Interviewer: What are the two sequences?

Designer: The target is a bacterial CRISPR-associated protein, possibly a single domain of it: MKRHLNTLFVTTQGAYLAKEGETVVVKVEGEVKLTIPVHTLGGIVCFGQVSCSPYLMGFCAEKEVAISFLTETGDFLAKVQGPVSGNVLLRREQYRS

The starting binder is a nanobody: QVQLVETGGGSVQAGDSLTLSCAASERNFSDYNVGWYRQVPGKEREPVAALRAYGGRTNYADSVEGRFTISRDNAKNTMYLRMSSLKPEDTAVYYCAARATIIISNNYIYWGQGTQVTVSS

Predicted structure:
């Protein structure tokens, strides 16, 4: 059971999110603006022209920290999340068929 | 915490120009979306002009477009509202505002104390 955790909102156009060890770093124009441990986050929400690395996506998915991408006005674009857990029998049935 | 202080308000005649200044306490003011709002007594604050961090996009209320110009000087941690062709309906208390572009938990807007602009016929 996870604690109540904060959500990171990134609205800076041109921001790039990367993994550094077990942290997310937010870079803008080549400068690190924020470094925060992924384990302190419940989610990441990116607005508009914000990108992130595949390594960050993979790490956040492993740690059950969803990354959502929205337009600048808040309309949903895409979400990166980990695999659905807890249904081992269904997954085994899919592979046996 | 960001503290904002407006200056440059006053009384002028219709058609005059006036420039408002907003000084910020925060050294990384360039990381903030900034803007000007105004409020007439008995009404809610309304947006007047906005200037985004990085990329520099501006937005203006229809009632002021073409007459007002927002700008910022990041080296001085100051933003400006140049108001020209002022009309009596521009009479209001003007507030500067700043919002961080990278936010954890709460989406907070920092407000200045306000400066009165009065435009006489």
């Amino acid at each position: 059971m996870k604690r109540h955790l904060n959500t990171l909102f990134v609205t800076t156009q041109g921001a790039y999110l990367a993994k550094e060890g077990e942290t997310v770093v937010v870079k803008v124009e080549g400068e690190v603006k924020l470094t925060i441990p992924v384990h302190t986050l419940g989610g990441i929400v990116c607005f508009g022209q914000v990108s992130c690395s595949p390594y960050l996506m993979g790490f956040c998915a492993e740690k059950e920290v969803a990354i959502s991408f929205l337009t600048e006005t808040g309309d949903f674009l895409a979400k990166v999340q980990g695999p659905v857990s807890g249904n081992v029998l269904l997954r085994r049935e899919q592979y046996r068929s | 915490q960001v503290q904002l202080v407006e200056t440059g308000g006053g009384s002028v005649q219709a058609g005059d120009s006036l420039t408002l200044s907003c000084a910020a306490s925060e050294r990384n003011f360039s990381d903030y979306n900034v803007g000007w709002y105004r409020q007439v007594p008995g009404k809610e604050r309304e947006p007047v002009a906005a200037l985004r961090a990085y990329g520099g996009r501006t937005n203006y209320a229809d009632s002021v477009e073409g007459r007002f110009t927002i700008s910022r000087d990041n080296a001085k941690n100051t933003m400006y509202l140049r108001m020209s062709s002022l009309k009596p309906e521009d009479t209001a208390v003007y507030y500067c505002a700043a919002r961080a572009t990278i936010i954890i938990s709460n989406n907070y807007i920092y407000w200045g104390q306000g400066t009165q602009v009065t435009v006489s016929s």

Residues are numbered sequentially along each chain, not by an antibody scheme. All structures and outcomes here are computed, and none has been checked by experiment.

Interviewer: Where does the nanobody sit?

Designer: Its CDR3 runs along the target's stretch from Asn6 to Thr12, pairing backbone to backbone, and reaches nonpolar strand residues such as Val26, Leu34 and Ile36. CDR1 and CDR2 meet the target's Lys33 and Glu72, among others. Each mutant is built on and compared with the template, meaning the best design so far.

Interviewer: Take I102D. The binder's Ile102, in CDR3, rests against the target's Val26, Lys33 and Leu34. What happens?

Designer: The mutant is predicted to bind far worse, and has no reliable placement on the target. Burying a carboxylate among nonpolar groups probably costs more than the nearby lysine can repay.

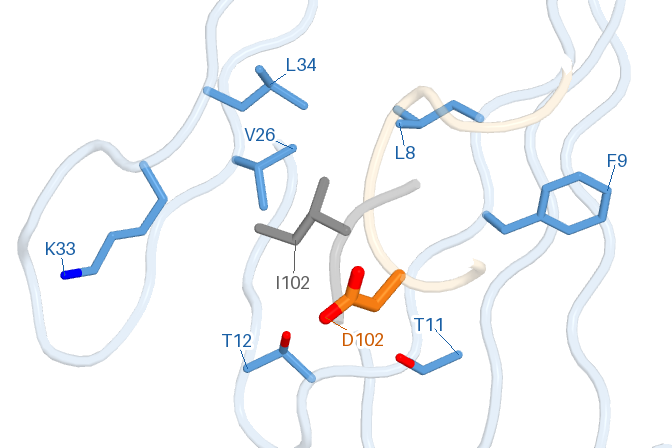
I102D near the target's Val26, Lys33 and Leu34, with the old side chain gray, the new one orange and target residues blue. Throughout, dashed lines are the polar contacts of just the one model drawn; the description keeps to bonds found in a majority of the models.

Interviewer: What about N28R/I102V? Asn28, in CDR1, has no lasting contact with the target, and Ile102 has those same three neighbors.

Designer: The pair is predicted to diminish binding sharply, again leaving the pose uncertain. Valine may underfill the isoleucine's space, but this mutant alone cannot apportion the loss.

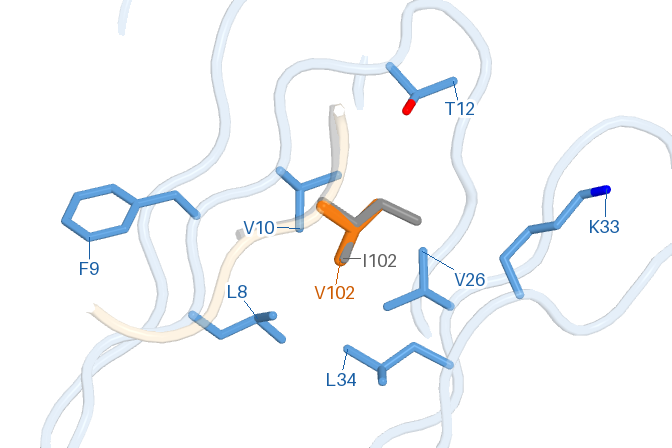
I102V beside the target's Val26, Lys33 and Leu34.

Interviewer: And I104V, where the CDR3 isoleucine touches the target's Asn6, Leu34 and Ile36?

Designer: Predicted binding is about the same, so the template stays. Valine keeps Asn6 and Ile36 but no longer reaches Leu34, which suggests that contact is dispensable here.

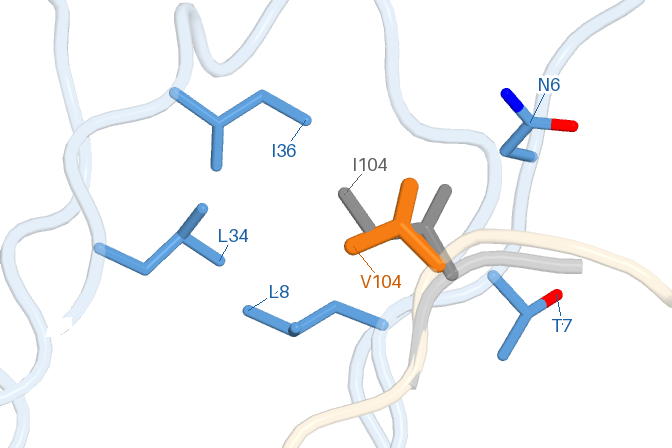
I104V with the target's Asn6, Leu34 and Ile36.

Interviewer: In CDR1, Asp31 lies against the target's Lys33 and forms a salt bridge with it. How does D31N fare?

Designer: It is expected to reduce affinity, and no dependable pose emerges. Asparagine has nearly the same shape without the charge, so the salt bridge is the likely loss.

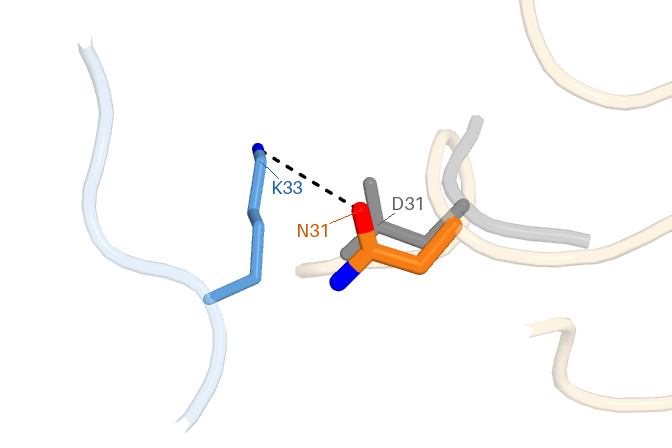
D31N next to the target's Lys33.

Interviewer: Suppose I102V is made alone, at the position touching Val26, Lys33 and Leu34.

Designer: It is predicted to bind more weakly, with an unsettled placement. One missing carbon apparently loosens the fit. The drop is smaller than for N28R/I102V, so N28R may have added a cost there, though the contacts don't show why.

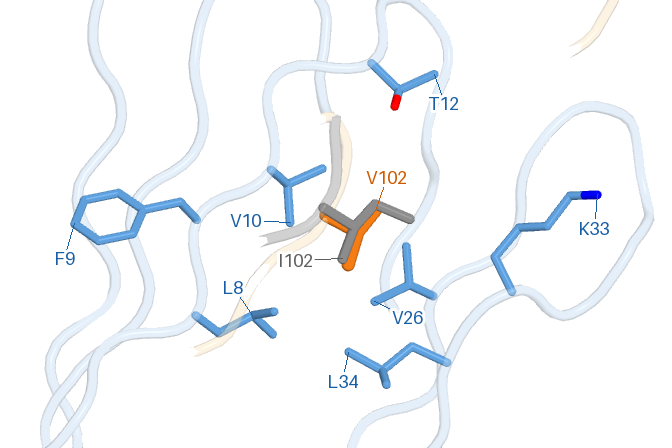
I102V amid the target's Val26, Lys33 and Leu34.

Interviewer: What does D31T do to Lys33's salt-bridge partner?

Designer: This mutant is inferior by the score, and its position on the target is unclear. Threonine and asparagine can both hydrogen-bond, yet neither seems to substitute for a negative charge.

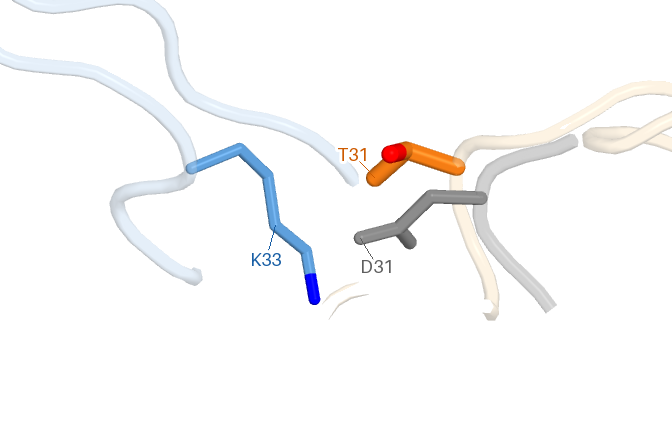
D31T facing the target's Lys33.

Interviewer: Consider I102Y/S105A. Ile102 sits against Val26, Lys33 and Leu34, while Ser105, also in CDR3, hydrogen-bonds to the target's Asn6 and pairs with the backbone of Thr7.

Designer: Together they are predicted to bind much worse, without a trustworthy pose. Tyrosine may be too bulky, and alanine has no side-chain hydrogen bond to offer. Either or both could be responsible.

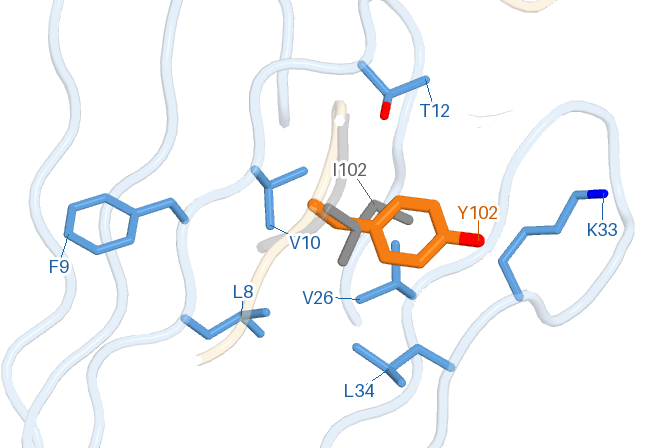
I102Y among the target's Val26, Lys33 and Leu34.

Interviewer: And S105N, replacing that serine bonded to Asn6 and Thr7?

Designer: That change is predicted to boost binding, and the mutant becomes the template. Asn105 keeps both bonds, nestles against Asn6 and adds a hydrogen bond to the Thr7 backbone. The longer amide probably reaches more of the strand's polar groups. Elsewhere, the binder's Tyr54 now leans on Lys33, and Ile104 loses touch with Leu34.

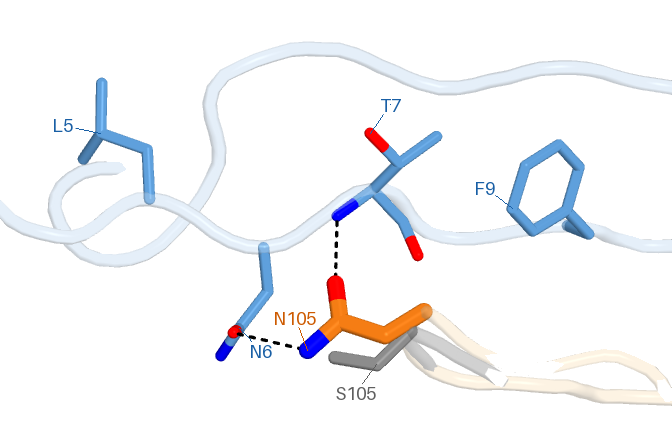
S105N alongside the target's Asn6 and Thr7.

Interviewer: Ile103, in CDR3, has only a backbone hydrogen bond to the target's Phe9. What comes of I103G?

Designer: The mutant is predicted to bind worse, although that bond survives. The contacts don't explain the drop. Glycine's flexibility may make the loop costlier to hold in a strand shape.

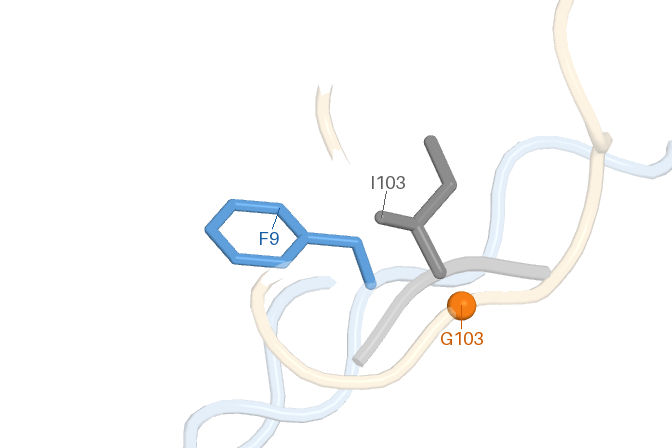
I103G opposite the target's Phe9.

Interviewer: In CDR2, Tyr54 touches the target's Thr12, Val28, Glu29 and Lys33, and hydrogen-bonds to that lysine. What about Y54E?

Designer: It is expected to reduce affinity greatly, and the complex has no well-defined arrangement. Glutamate could in principle pair with Lys33, but it gives up the ring's broad surface and brings negative charge near Glu29.

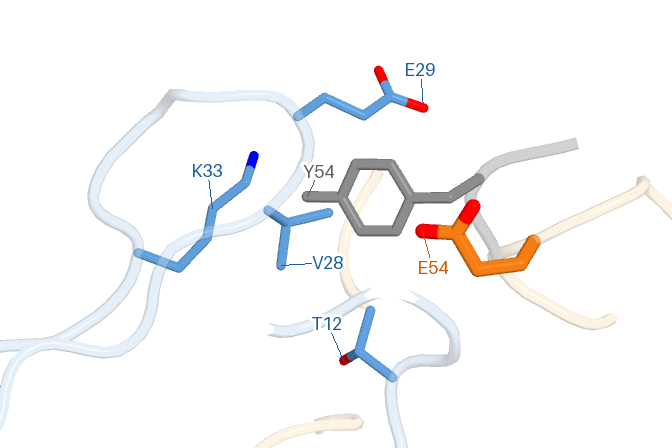
Y54E with the target's Thr12, Val28, Glu29 and Lys33.

Interviewer: How does I102M compare with the isoleucine against Val26, Lys33 and Leu34?

Designer: It is inferior by the score, even though methionine keeps all three neighbors and also reaches Thr12. Extra contact need not mean a better fit. With aspartate and valine also falling short, the spot seems to prefer isoleucine's particular size and branched, nonpolar shape.

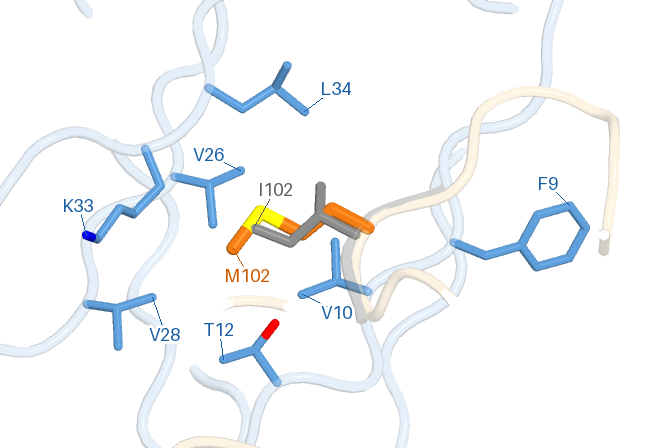
I102M near the target's Thr12, Val26, Lys33 and Leu34.

Interviewer: Y54K puts a positive charge where the tyrosine meets Thr12, Val28, Glu29 and Lys33. What is the result?

Designer: The mutant is predicted to bind far more weakly, with no reliable placement. Lysine might attract Glu29, but it might also repel Lys33. Since both charges fare badly, the common cause is probably losing the aromatic ring and its hydroxyl.

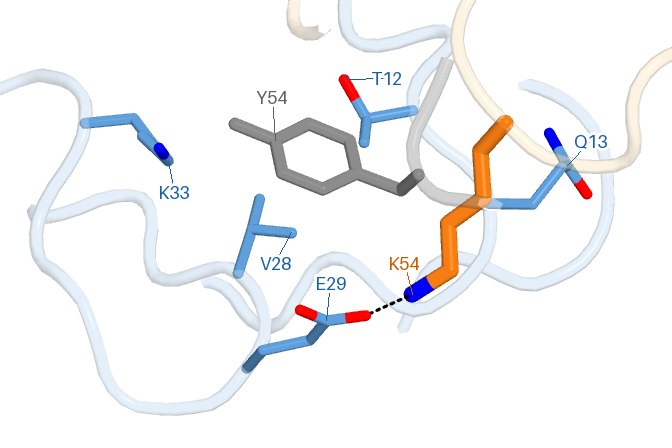
Y54K beside the target's Thr12, Val28, Glu29 and Lys33.

Interviewer: Thr101, in CDR3, hydrogen-bonds through its backbone to the target's Thr11, and both touches and hydrogen-bonds to Thr12. What does T101V do?

Designer: It is predicted to diminish binding, and the pose becomes doubtful. Valine is about the same size but has a methyl in place of the hydroxyl, which points to the bond with Thr12 as the missing piece.

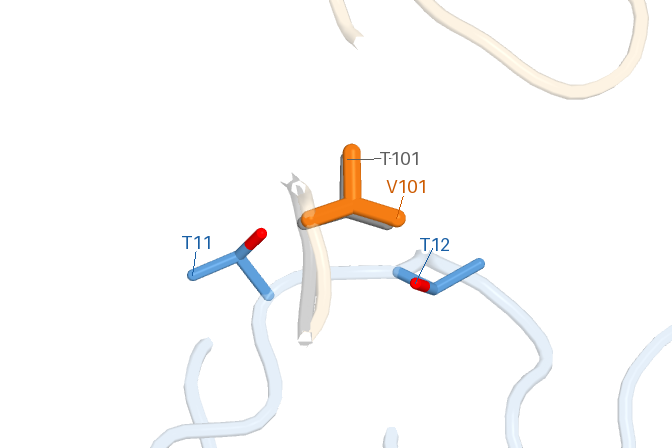
T101V by the target's Thr11 and Thr12.

Interviewer: And T101Q, a polar replacement at the same Thr11 and Thr12 contacts?

Designer: It is predicted to bind worse. Glutamine keeps the backbone bonds to Thr11 and still touches Thr12, but the hydrogen bond to Thr12 is gone. Polarity alone seems insufficient, and the short reach of threonine's hydroxyl probably matters.

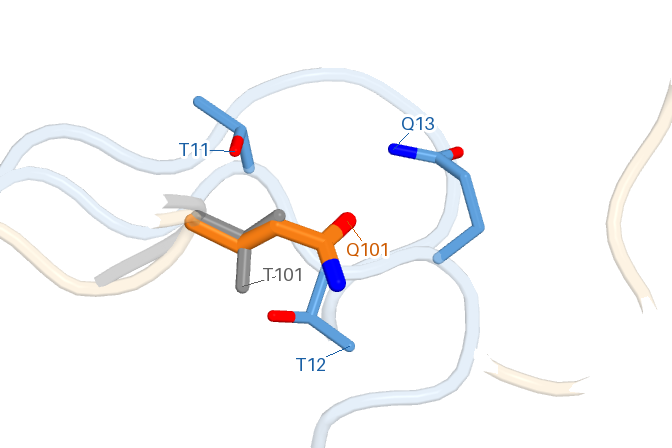
T101Q with the target's Thr11, Thr12 and Gln13.

Interviewer: What about I103F, where the isoleucine meets Phe9 only through the backbone?

Designer: This mutant is predicted to bind far more tightly and takes over as the template, carrying S105N with it. Phe103 keeps the backbone bond and lays its side chain against the target's Phe9. It likely covers aromatic surface that isoleucine and glycine leave unused. The binder's Ile102 also picks up Val10, while Tyr54 stops leaning on Lys33.

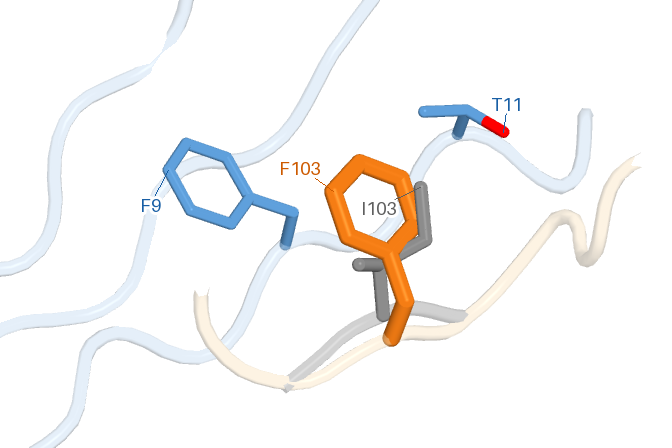
I103F near the target's Phe9 and Thr11.

Interviewer: Take S30R/R52K. Ser30, in CDR1, has no stable target contact, and Arg52, in CDR2, forms a salt bridge with the target's Glu72.

Designer: The pair is expected to enhance affinity, so both changes enter the template. Arg30 forms a salt bridge with the target's Glu31, though it also comes close to the like-charged Lys33. Lys52 preserves the bridge to Glu72. The added charge pair is a plausible source of the gain, but neither change is tested alone.

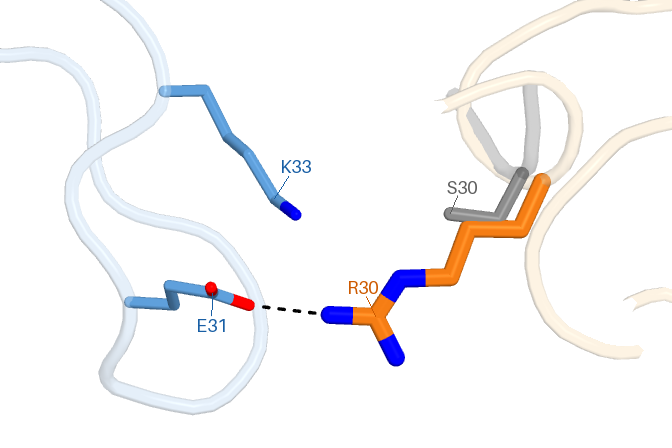
S30R with the target's Glu31 and Lys33.

Interviewer: Which design comes out best overall?

Designer: The one carrying S30R/R52K/I103F/S105N, which has a confidently modelled interface and is predicted to bind far better than the start: QVQLVETGGGSVQAGDSLTLSCAASERNFRDYNVGWYRQVPGKEREPVAALKAYGGRTNYADSVEGRFTISRDNAKNTMYLRMSSLKPEDTAVYYCAARATIFINNNYIYWGQGTQVTVSS

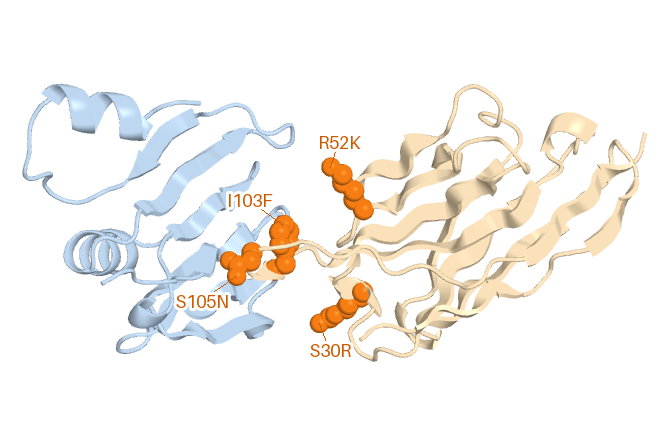
The whole final complex, with the target pale blue, the binder pale orange and the side chains that differ from the start as orange spheres.

Interviewer: So what does this target want from a binder?

Designer: The predictions favor a CDR3 that pairs with the target's backbone at Thr7, Phe9 and Thr11, with a well-matched side chain at each step. That means threonine at 101 to bond with Thr12, isoleucine at 102 against Val26, Lys33 and Leu34, phenylalanine at 103 on Phe9, and asparagine at 105 for Asn6 and Thr7. Position 104 accepts isoleucine or valine.

Around that core, they favor the binder's Tyr54 across Thr12, Val28 and Glu29, and its Asp31 opposite Lys33. The best design also sets positive residues at 52 and 57 against Glu72, and at 30 against Glu31, though their separate contributions are unknown. The predictions argue against neutralizing 31, putting a charge at 54, placing glycine at 103, removing the hydroxyl at 101, or altering the size, shape or charge of 102.